The target is a bacterial thioesterase domain-containing protein.

Target sequence: MGTWPDLAGRIEGETHVLPVRVYFEDTDAGGVVYHTNFLKFCERGRSDFVRLLGISHQDLANPKEGEPTIFVVRHIDIDFLRPGRLDDVLEVVTSCAQIGGASLVLAQEVRRDGVALARAKVTVVLVSASGKPQRIGQMVRGALQRFVNRSRET

Starting minibinder sequence: SDEIEEAVAEAVLAAAKQLTYEAFIEGYGLLYKAFGDNKKKYRKVLKKAIKRAKDPKVKKFLKNMYKLVKKPGKPKSLSIEMKDGFLNVKIN

Co-folded model of the target and the binder:
Amino acid sequence: MGTWPDLAGRIEGETHVLPVRVYFEDTDAGGVVYHTNFLKFCERGRSDFVRLLGISHQDLANPKEGEPTIFVVRHIDIDFLRPGRLDDVLEVVTSCAQIGGASLVLAQEVRRDGVALARAKVTVVLVSASGKPQRIGQMVRGALQRFVNRSRET
Amino acid sequence: SDEIEEAVAEAVLAAAKQLTYEAFIEGYGLLYKAFGDNKKKYRKVLKKAIKRAKDPKVKKFLKNMYKLVKKPGKPKSLSIEMKDGFLNVKIN
């Protein structure tokens, strides 16, 4: 078995970039991406982002101390700007707009050739098994630090 | 067919019982796989699932799915919020 190209996203400056190819299953009969599938692409981008940062779901779920935790989506705003099409190679670009006590605001775009097809802001919250917000620890904050300082709300 | 619509309604209801953002998105995936972009079919199936839902949180979840497909056309934007076990949706 030979070496496969890295299927993971890449860290590019202050962003994470995940390539996504649009397959037939992502489109309607006319080959246009059904708009809720942009949300699926964004979720895939977020999953790969946290993985590359070393933020292990396994470690959060099985901590040496404290309760198991997971990140859950609390809020998402998404604008649908342009259609995606069958066989497009899209880029899901993710950065961190804000780190709160228990919450994290991620800014995401799904792009084709640098042009945004969809743009989202996603609030995720670290929660315990009972659903109570948990403080984001310094290890996670440290991993995110380089992705936050260039995203400014206006 | 009515049999496919029944099967999809049950699958969407089962997904809705998870009461998560991920399940909300998966619910549309089930509708899409079965019916493509045929929103008339989405509405019919969601009405069946809503009628069968017994848990008020699940019923509201499904009603918010219905809200997204209630009007013809494609939305310009979408806002989804999970609060106190309820999912709320705003559409433009």

All structures and binding outcomes here are computed predictions, not laboratory measurements.

## Design 1: Y21F

The starting binder is the first incumbent, the design to beat. Its Tyr21, in the second helix, rests against target Val73 and Ile76. Is Y21F positive, negative or null for predicted affinity?

Result: Null, most likely, so the incumbent stays. Phe21 keeps both contacts and adds target Leu39, which suggests that this nonpolar patch has little use for the tyrosine hydroxyl.

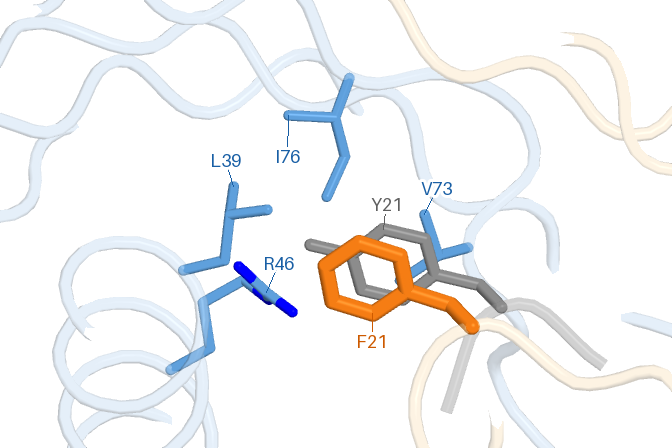
Y21F near target Leu39, Arg46, Val73 and Ile76, with the old side chain gray, the new one orange and target residues blue. These views use one predicted model apiece and draw its polar contacts as dashes; the text goes by what most predictions agree on, which may be fewer bonds.

## Design 2: E81R

Glu81, in the binder's first strand, lies against target His75. Does E81R improve predicted binding?

Result: No, it is roughly neutral and is not kept. Arg81 still touches target His75 and now hydrogen-bonds to it. Since reversing the charge changes so little, charge seems unimportant here.

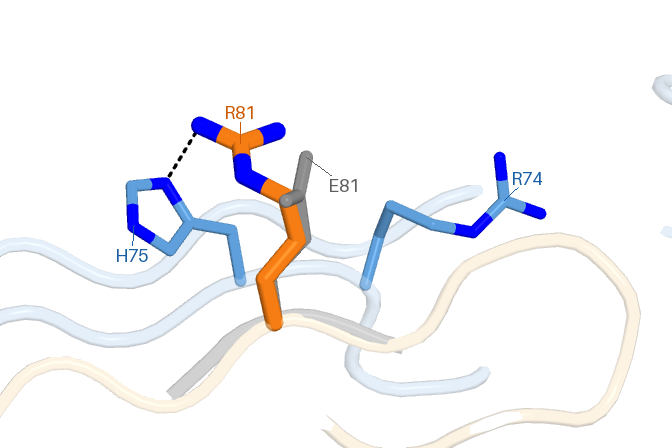
E81R beside target Arg74 and His75.

## Design 3: Y32Q

Tyr32, in the binder's second helix, touches target Thr27, Asp28 and Tyr34, and hydrogen-bonds to the backbone of the first two. Is the Y32Q variant predicted to be a stronger binder than the incumbent, or a weaker one?

Result: A stronger binder in the prediction, and the new incumbent. Gln32 trades those contacts for a hydrogen bond to the backbone of target Glu25. A bulky ring may fit awkwardly against this loop, where a slimmer side chain settles more easily.

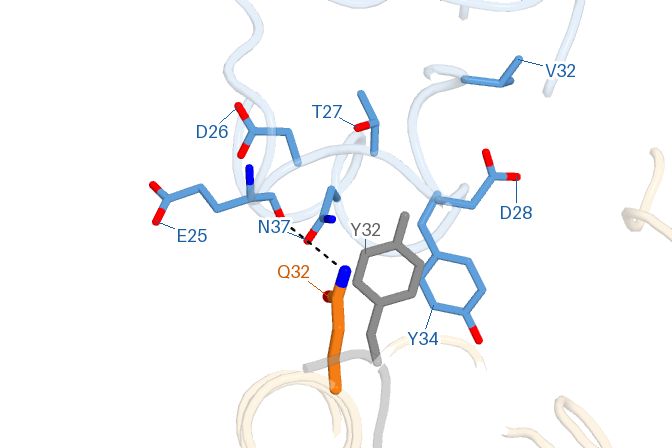
Y32Q among target Glu25, Thr27, Asp28 and Tyr34.

## Design 4: Y21W and I80M

Binder Tyr21 touches target Val73 and Ile76, while binder Ile80 meets target Ile76 through both side-chain packing and a backbone hydrogen bond. Consider Y21W with I80M. Does the pair raise, lower or preserve predicted binding?

Result: It preserves it, and neither mutation is kept. Trp21 additionally reaches target Leu39 and Glu43, while Met80 retains only the backbone bond. Binder Gln32 loses its hydrogen bond, and binder Glu22 approaches the like-charged target Glu43. Gains and losses may cancel.

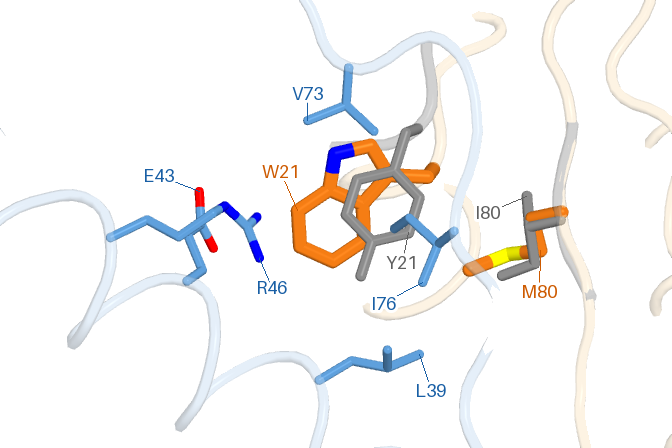
Y21W and I80M with target Leu39, Glu43, Val73 and Ile76.

## Design 5: Q32L

Binder Gln32 hydrogen-bonds to the backbone of target Glu25. Does Q32L damage predicted binding?

Result: It doesn't; modelled binding is stable, and the incumbent stands. Leu32 cannot make that bond and leans on target Tyr34 instead. The earlier gain therefore probably owes more to removing tyrosine than to glutamine's hydrogen bond.

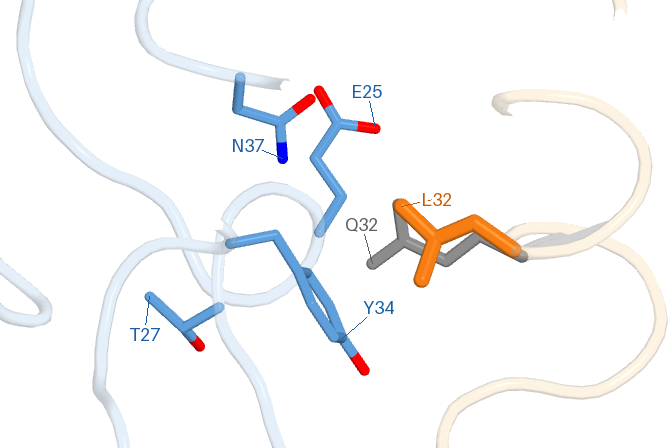
Q32L near target Glu25, Thr27, Tyr34 and Asn37.

## Design 6: L78F

Leu78, in the binder's first strand, pairs backbone to backbone with target Ile78 and nestles against target Phe80. Does L78F impair predicted binding?

Result: Yes, severely, so Leu78 stays. Phe78 keeps the backbone bond and touches target Leu39, Ile78 and Phe80. However, binder Pro75 loses contact with target Phe80, and binder Ser79 loses its hydrogen bond to target His75. The ring may be too large to fit without displacing its neighbours.

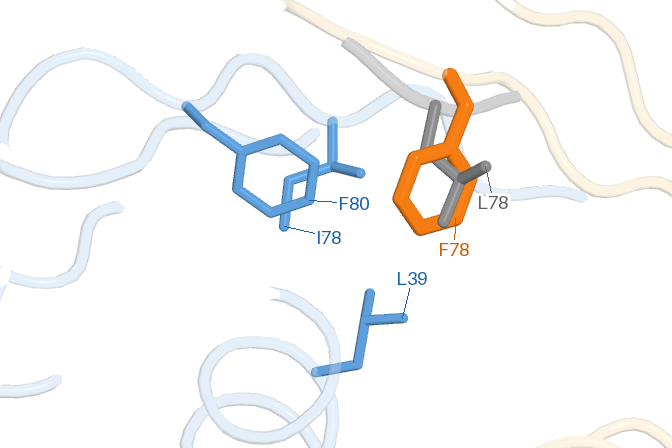
L78F against target Leu39, Ile78 and Phe80.

## Design 7: L78K

Binder Leu78 offers a nonpolar side chain to target Phe80, beside its backbone bond to target Ile78. Is L78K positive, negative or null for predicted affinity?

Result: Negative, most likely, and by a wide margin, so it is dropped. The binder can no longer be placed reliably on the target. A plausible cause is the cost of stripping water from a charged group among hydrophobic residues.

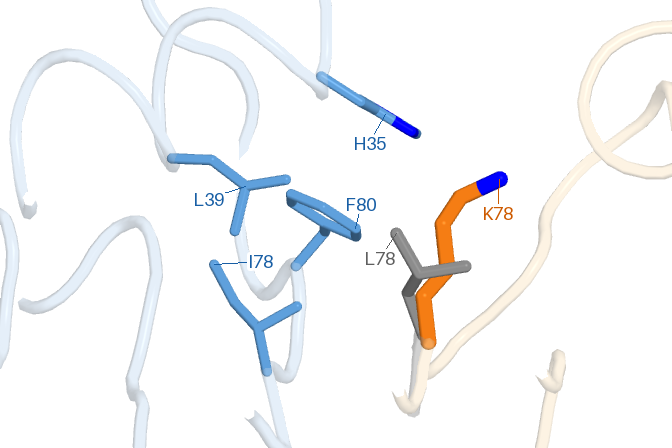
L78K with target His35, Leu39, Ile78 and Phe80.

## Design 8: K39V and I80R

Lys39, in the binder's third helix, touches target Tyr34, and binder Ile80 pairs with and rests against target Ile76. Do K39V and I80R together improve predicted binding?

Result: No, they make it far worse, and both are discarded. No dependable bound arrangement emerges. Arginine may be poorly suited to the nonpolar surface around target Ile76, but neither mutation is tested alone, so either could be responsible.

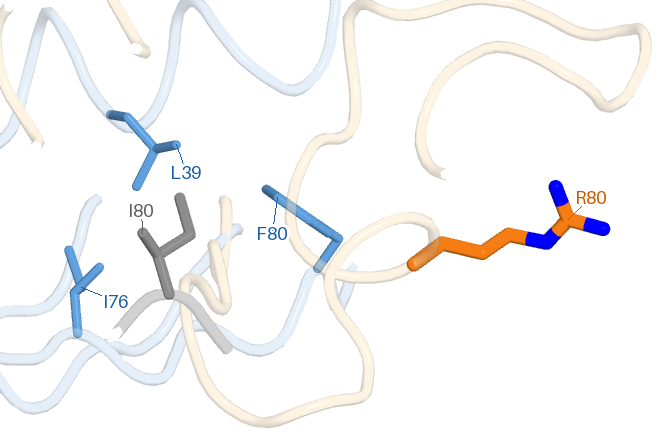
I80R near target Leu39, Ile76 and Phe80, with the variant laid onto the earlier design's pose.

## Design 9: L78E

Binder Leu78 still adjoins target Ile78 and Phe80. Is the L78E variant expected to be a stronger binder than the incumbent, or a weaker one?

Result: A far weaker one in the prediction, so the incumbent holds. The binder's placement is too uncertain to read contacts from. With both charges faring badly, the position appears to need a nonpolar side chain, and one of suitable size.

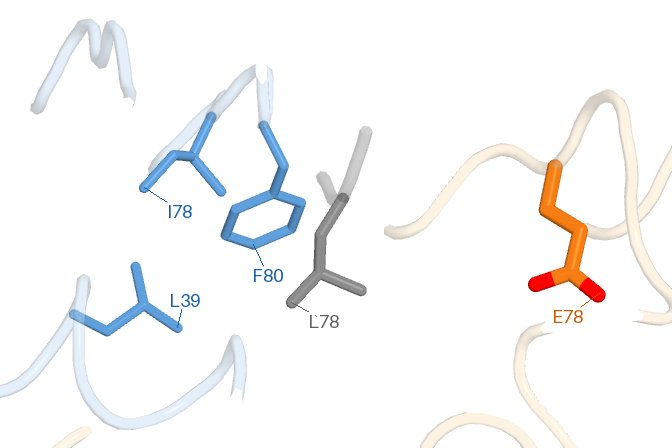
L78E beside target Leu39, Ile78 and Phe80, superimposed on the earlier design's pose.

## Design 10: S77Y and I80F

On the binder's first strand, Ser77 touches target Asp79, and Ile80 lies against target Ile76. Consider S77Y with I80F. Does the pair raise, lower or preserve predicted binding?

Result: It preserves it, leaving the incumbent in place. Tyr77 touches and hydrogen-bonds to target Asp77, while binder Phe80 keeps the old contacts and adds target Leu39. Binder Gln32 and Asp37 switch partners, bonding to target Thr36 and Tyr34 respectively. The interface seems to rearrange without net benefit.

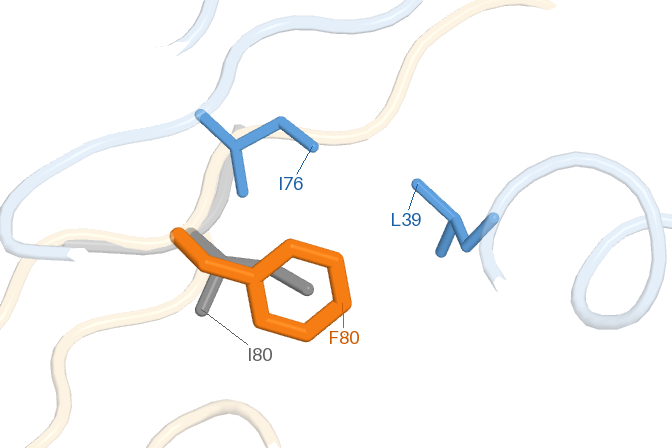
I80F next to target Leu39 and Ile76.

## Design 11: S77F

Binder Ser77 is a small polar residue next to target Asp79. Does S77F damage predicted binding?

Result: It does; modelled binding suffers greatly, and Ser77 stays. The prediction gives no trustworthy complex. Serine and tyrosine both offer a hydroxyl to the target's nearby aspartates, which phenylalanine cannot. That explanation is tentative, because tyrosine appears only alongside I80F.

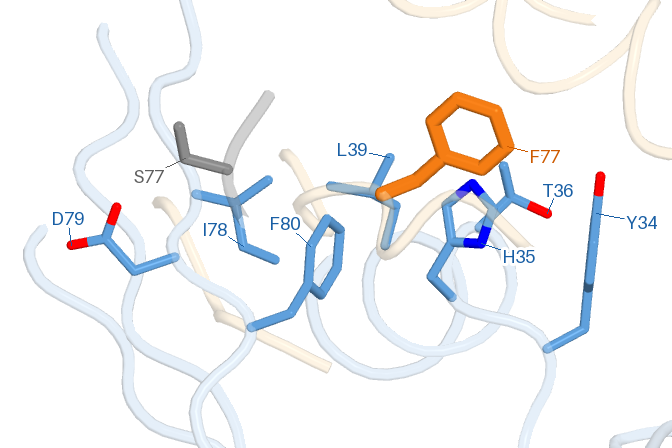
S77F near target Ile78, Asp79 and Phe80, overlaid on the earlier design's pose.

## Design 12: L68T

Leu68, in the binder's fourth helix, only grazes target His35 and Thr36. Does L68T impair predicted binding?

Result: Yes, modelled binding is impaired, and the mutation is dropped. Thr68 has no consistent target contact. Binder Gln32 loses its bond to target Glu25, and binder Asp37 loses its contacts with target Asp28 and Ala29. Threonine is smaller, more polar and less suited to helices, so it may unsettle the binder's own packing.

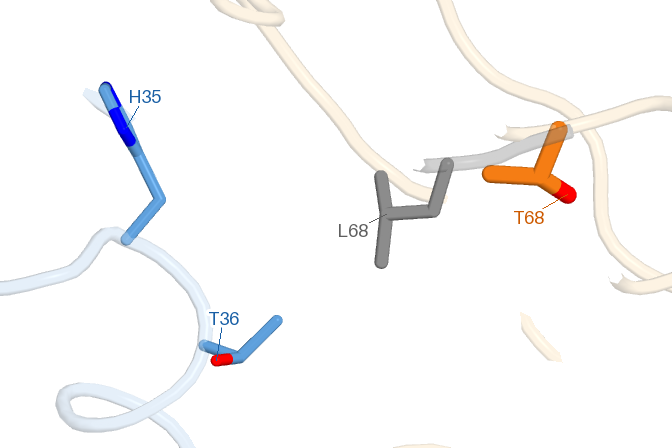
L68T near target His35 and Thr36.

## Design 13: E22F

Glu22, in the binder's second helix, makes only glancing contact with target Glu43 and Val73. Is E22F positive, negative or null for predicted affinity?

Result: Negative, most likely, so Glu22 remains. Phe22 finds no stable partner on the target. Binder Glu81 loses contact with target His75, and binder Asp37 nears the like-charged target Asp28. The ring may simply be left exposed, though the contacts give no direct explanation.

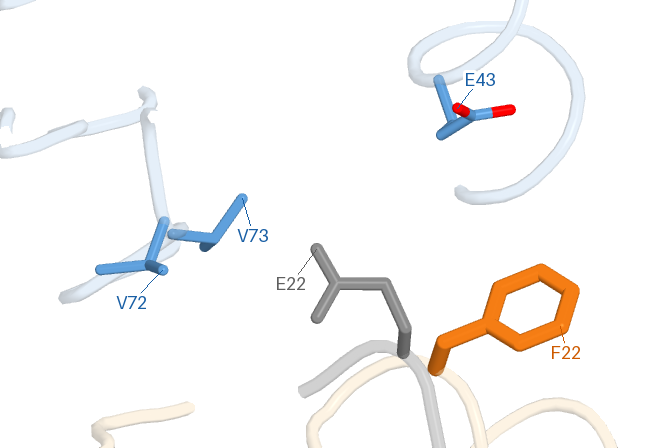
E22F with target Glu43, Val72 and Val73.

## Design 14: Y42K

Tyr42, in the binder's third helix, just brushes target Tyr34. Does Y42K improve predicted binding?

Result: Yes. This design, carrying Y32Q and Y42K, becomes the incumbent. Lys42 makes no lasting target contact, and binder Asp37 moves close to target Asp28, so the contacts do not explain the gain. An added positive charge might ease repulsion between those acids from a distance.

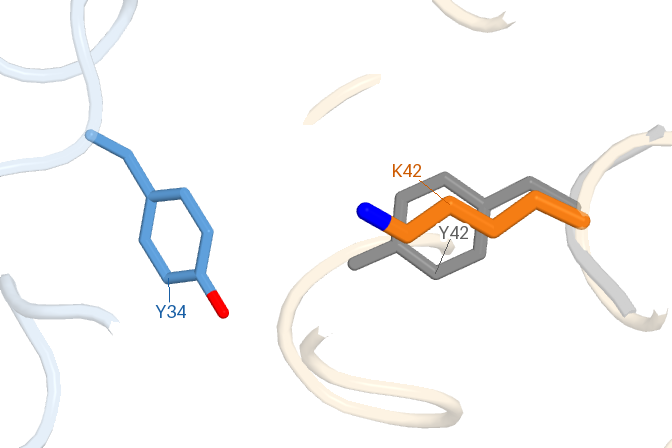
Y42K near target Tyr34.

## Design 15: Y28L

Tyr28, in the binder's second helix, rests on target Thr36. Is the Y28L variant predicted to be a stronger binder than the incumbent, or a weaker one?

Result: Neither; it is predicted to bind about equally and is not kept. Leu28 also touches target Thr36, suggesting that this contact needs nonpolar surface but no aromatic ring.

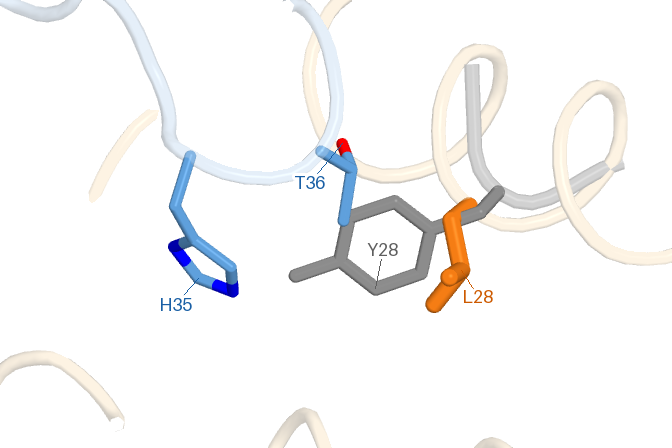
Y28L beside target His35 and Thr36.

## Design 16: Q32F and L78V

In the present incumbent, Gln32 lies against target Tyr34, while Leu78 pairs with target Ile78 and touches target Phe80. Consider Q32F with L78V. Does the pair raise, lower or preserve predicted binding?

Result: It lowers it sharply, and both are rejected. Phe32 touches target Thr27 and Tyr34, and Val78 keeps leucine's partners, so the contacts reveal little. Restoring a ring at binder position 32 may hurt, as may shortening the side chain at 78, but the effects cannot be separated.

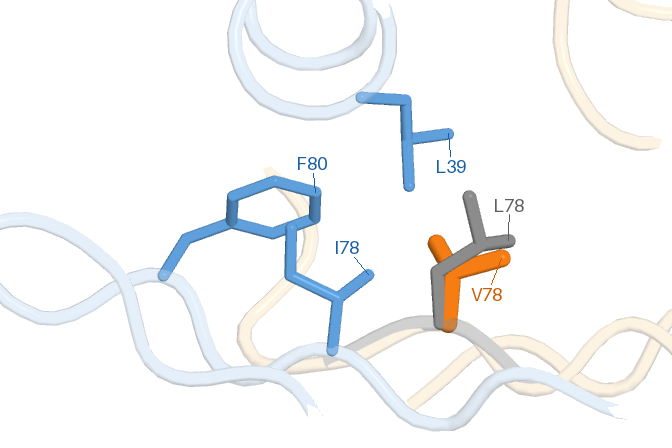
L78V with target Leu39, Ile78 and Phe80.

## Design 17: K76R

Lys76, in the binder's first strand, forms a backbone hydrogen bond with target Phe80. Does K76R damage predicted binding?

Result: It doesn't; modelled binding is stable, and the incumbent is unchanged. Arg76 keeps the same bond, as expected when the contact runs through the backbone and the charge is conserved.

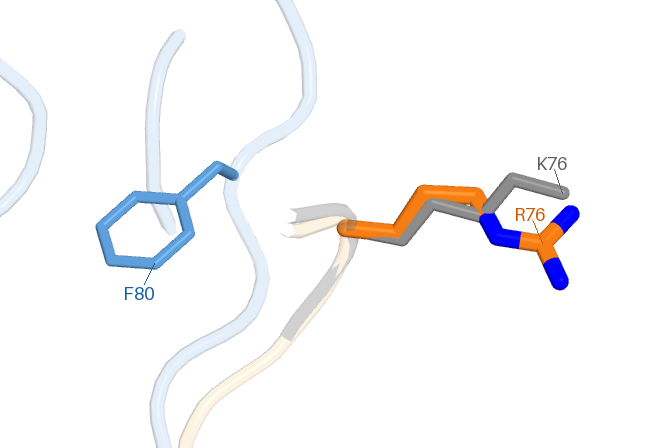
K76R beside target Phe80.

## Design 18: Y21I and Y28M

Binder Tyr21 touches target Val73 and Ile76, and binder Tyr28 touches target Thr36. Do Y21I and Y28M together impair predicted binding?

Result: No, they improve it, and both join the incumbent. Ile21 contacts target Val73, Arg74, His75 and Ile76, while Met28 stays on target Thr36. Binder Glu22 and Leu68 settle against target Val73 and His35 respectively, although binder Ile80 loses its side-chain contact with target Ile76. Slimmer side chains may let the helix seat more closely, but neither mutation can be credited alone.

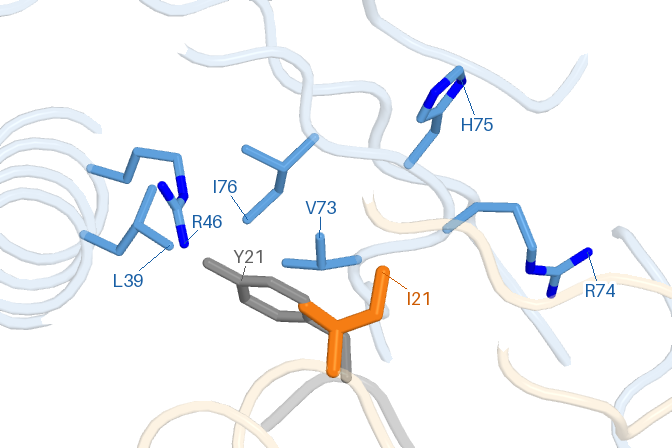
Y21I among target Leu39, Val73, Arg74, His75 and Ile76.

## What this target wants

The best design overall carries Y21I, Y28M, Y32Q and Y42K. It is predicted to bind far better than the start, with a confidently modelled interface.

Final sequence: SDEIEEAVAEAVLAAAKQLTIEAFIEGMGLLQKAFGDNKKKKRKVLKKAIKRAKDPKVKKFLKNMYKLVKKPGKPKSLSIEMKDGFLNVKIN

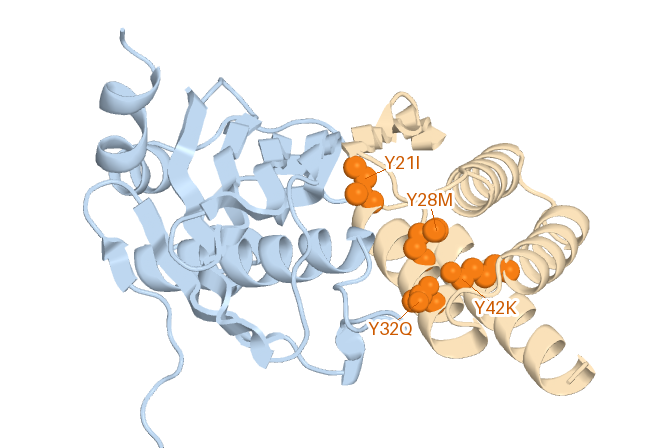
The final complex, with the target pale blue, the binder pale orange and side chains that differ from the start as orange spheres.

The predictions favor a binder that lays a strand alongside the target's, with binder residues 76, 78, 80 and 82 making backbone hydrogen bonds to target Phe80, Ile78, Ile76 and Arg74. On this binder strand, position 78 does best with leucine, while phenylalanine or either charge is very costly. Position 80 appears to accept several nonpolar side chains, and position 77 seems to prefer a hydroxyl, though both readings rest partly on paired mutations. Positions 76 and 81 tolerate arginine.

The binder's second helix carries much of the remaining interface. The favored arrangement has Ile21 against target Val73 through Ile76, Ile25 against target Leu39 and Lys40, and Met28 against target Thr36, with Glu26 forming a salt bridge to target Lys40. Elsewhere on the binder, the predictions favor glutamine or leucine over tyrosine at 32, lysine over tyrosine at 42, and keeping Glu22 and Leu68.

They argue against putting charge into the target's hydrophobic patch and against phenylalanine at binder positions 22, 77 and 78. A side chain's fit appears to matter more than how many target residues it touches.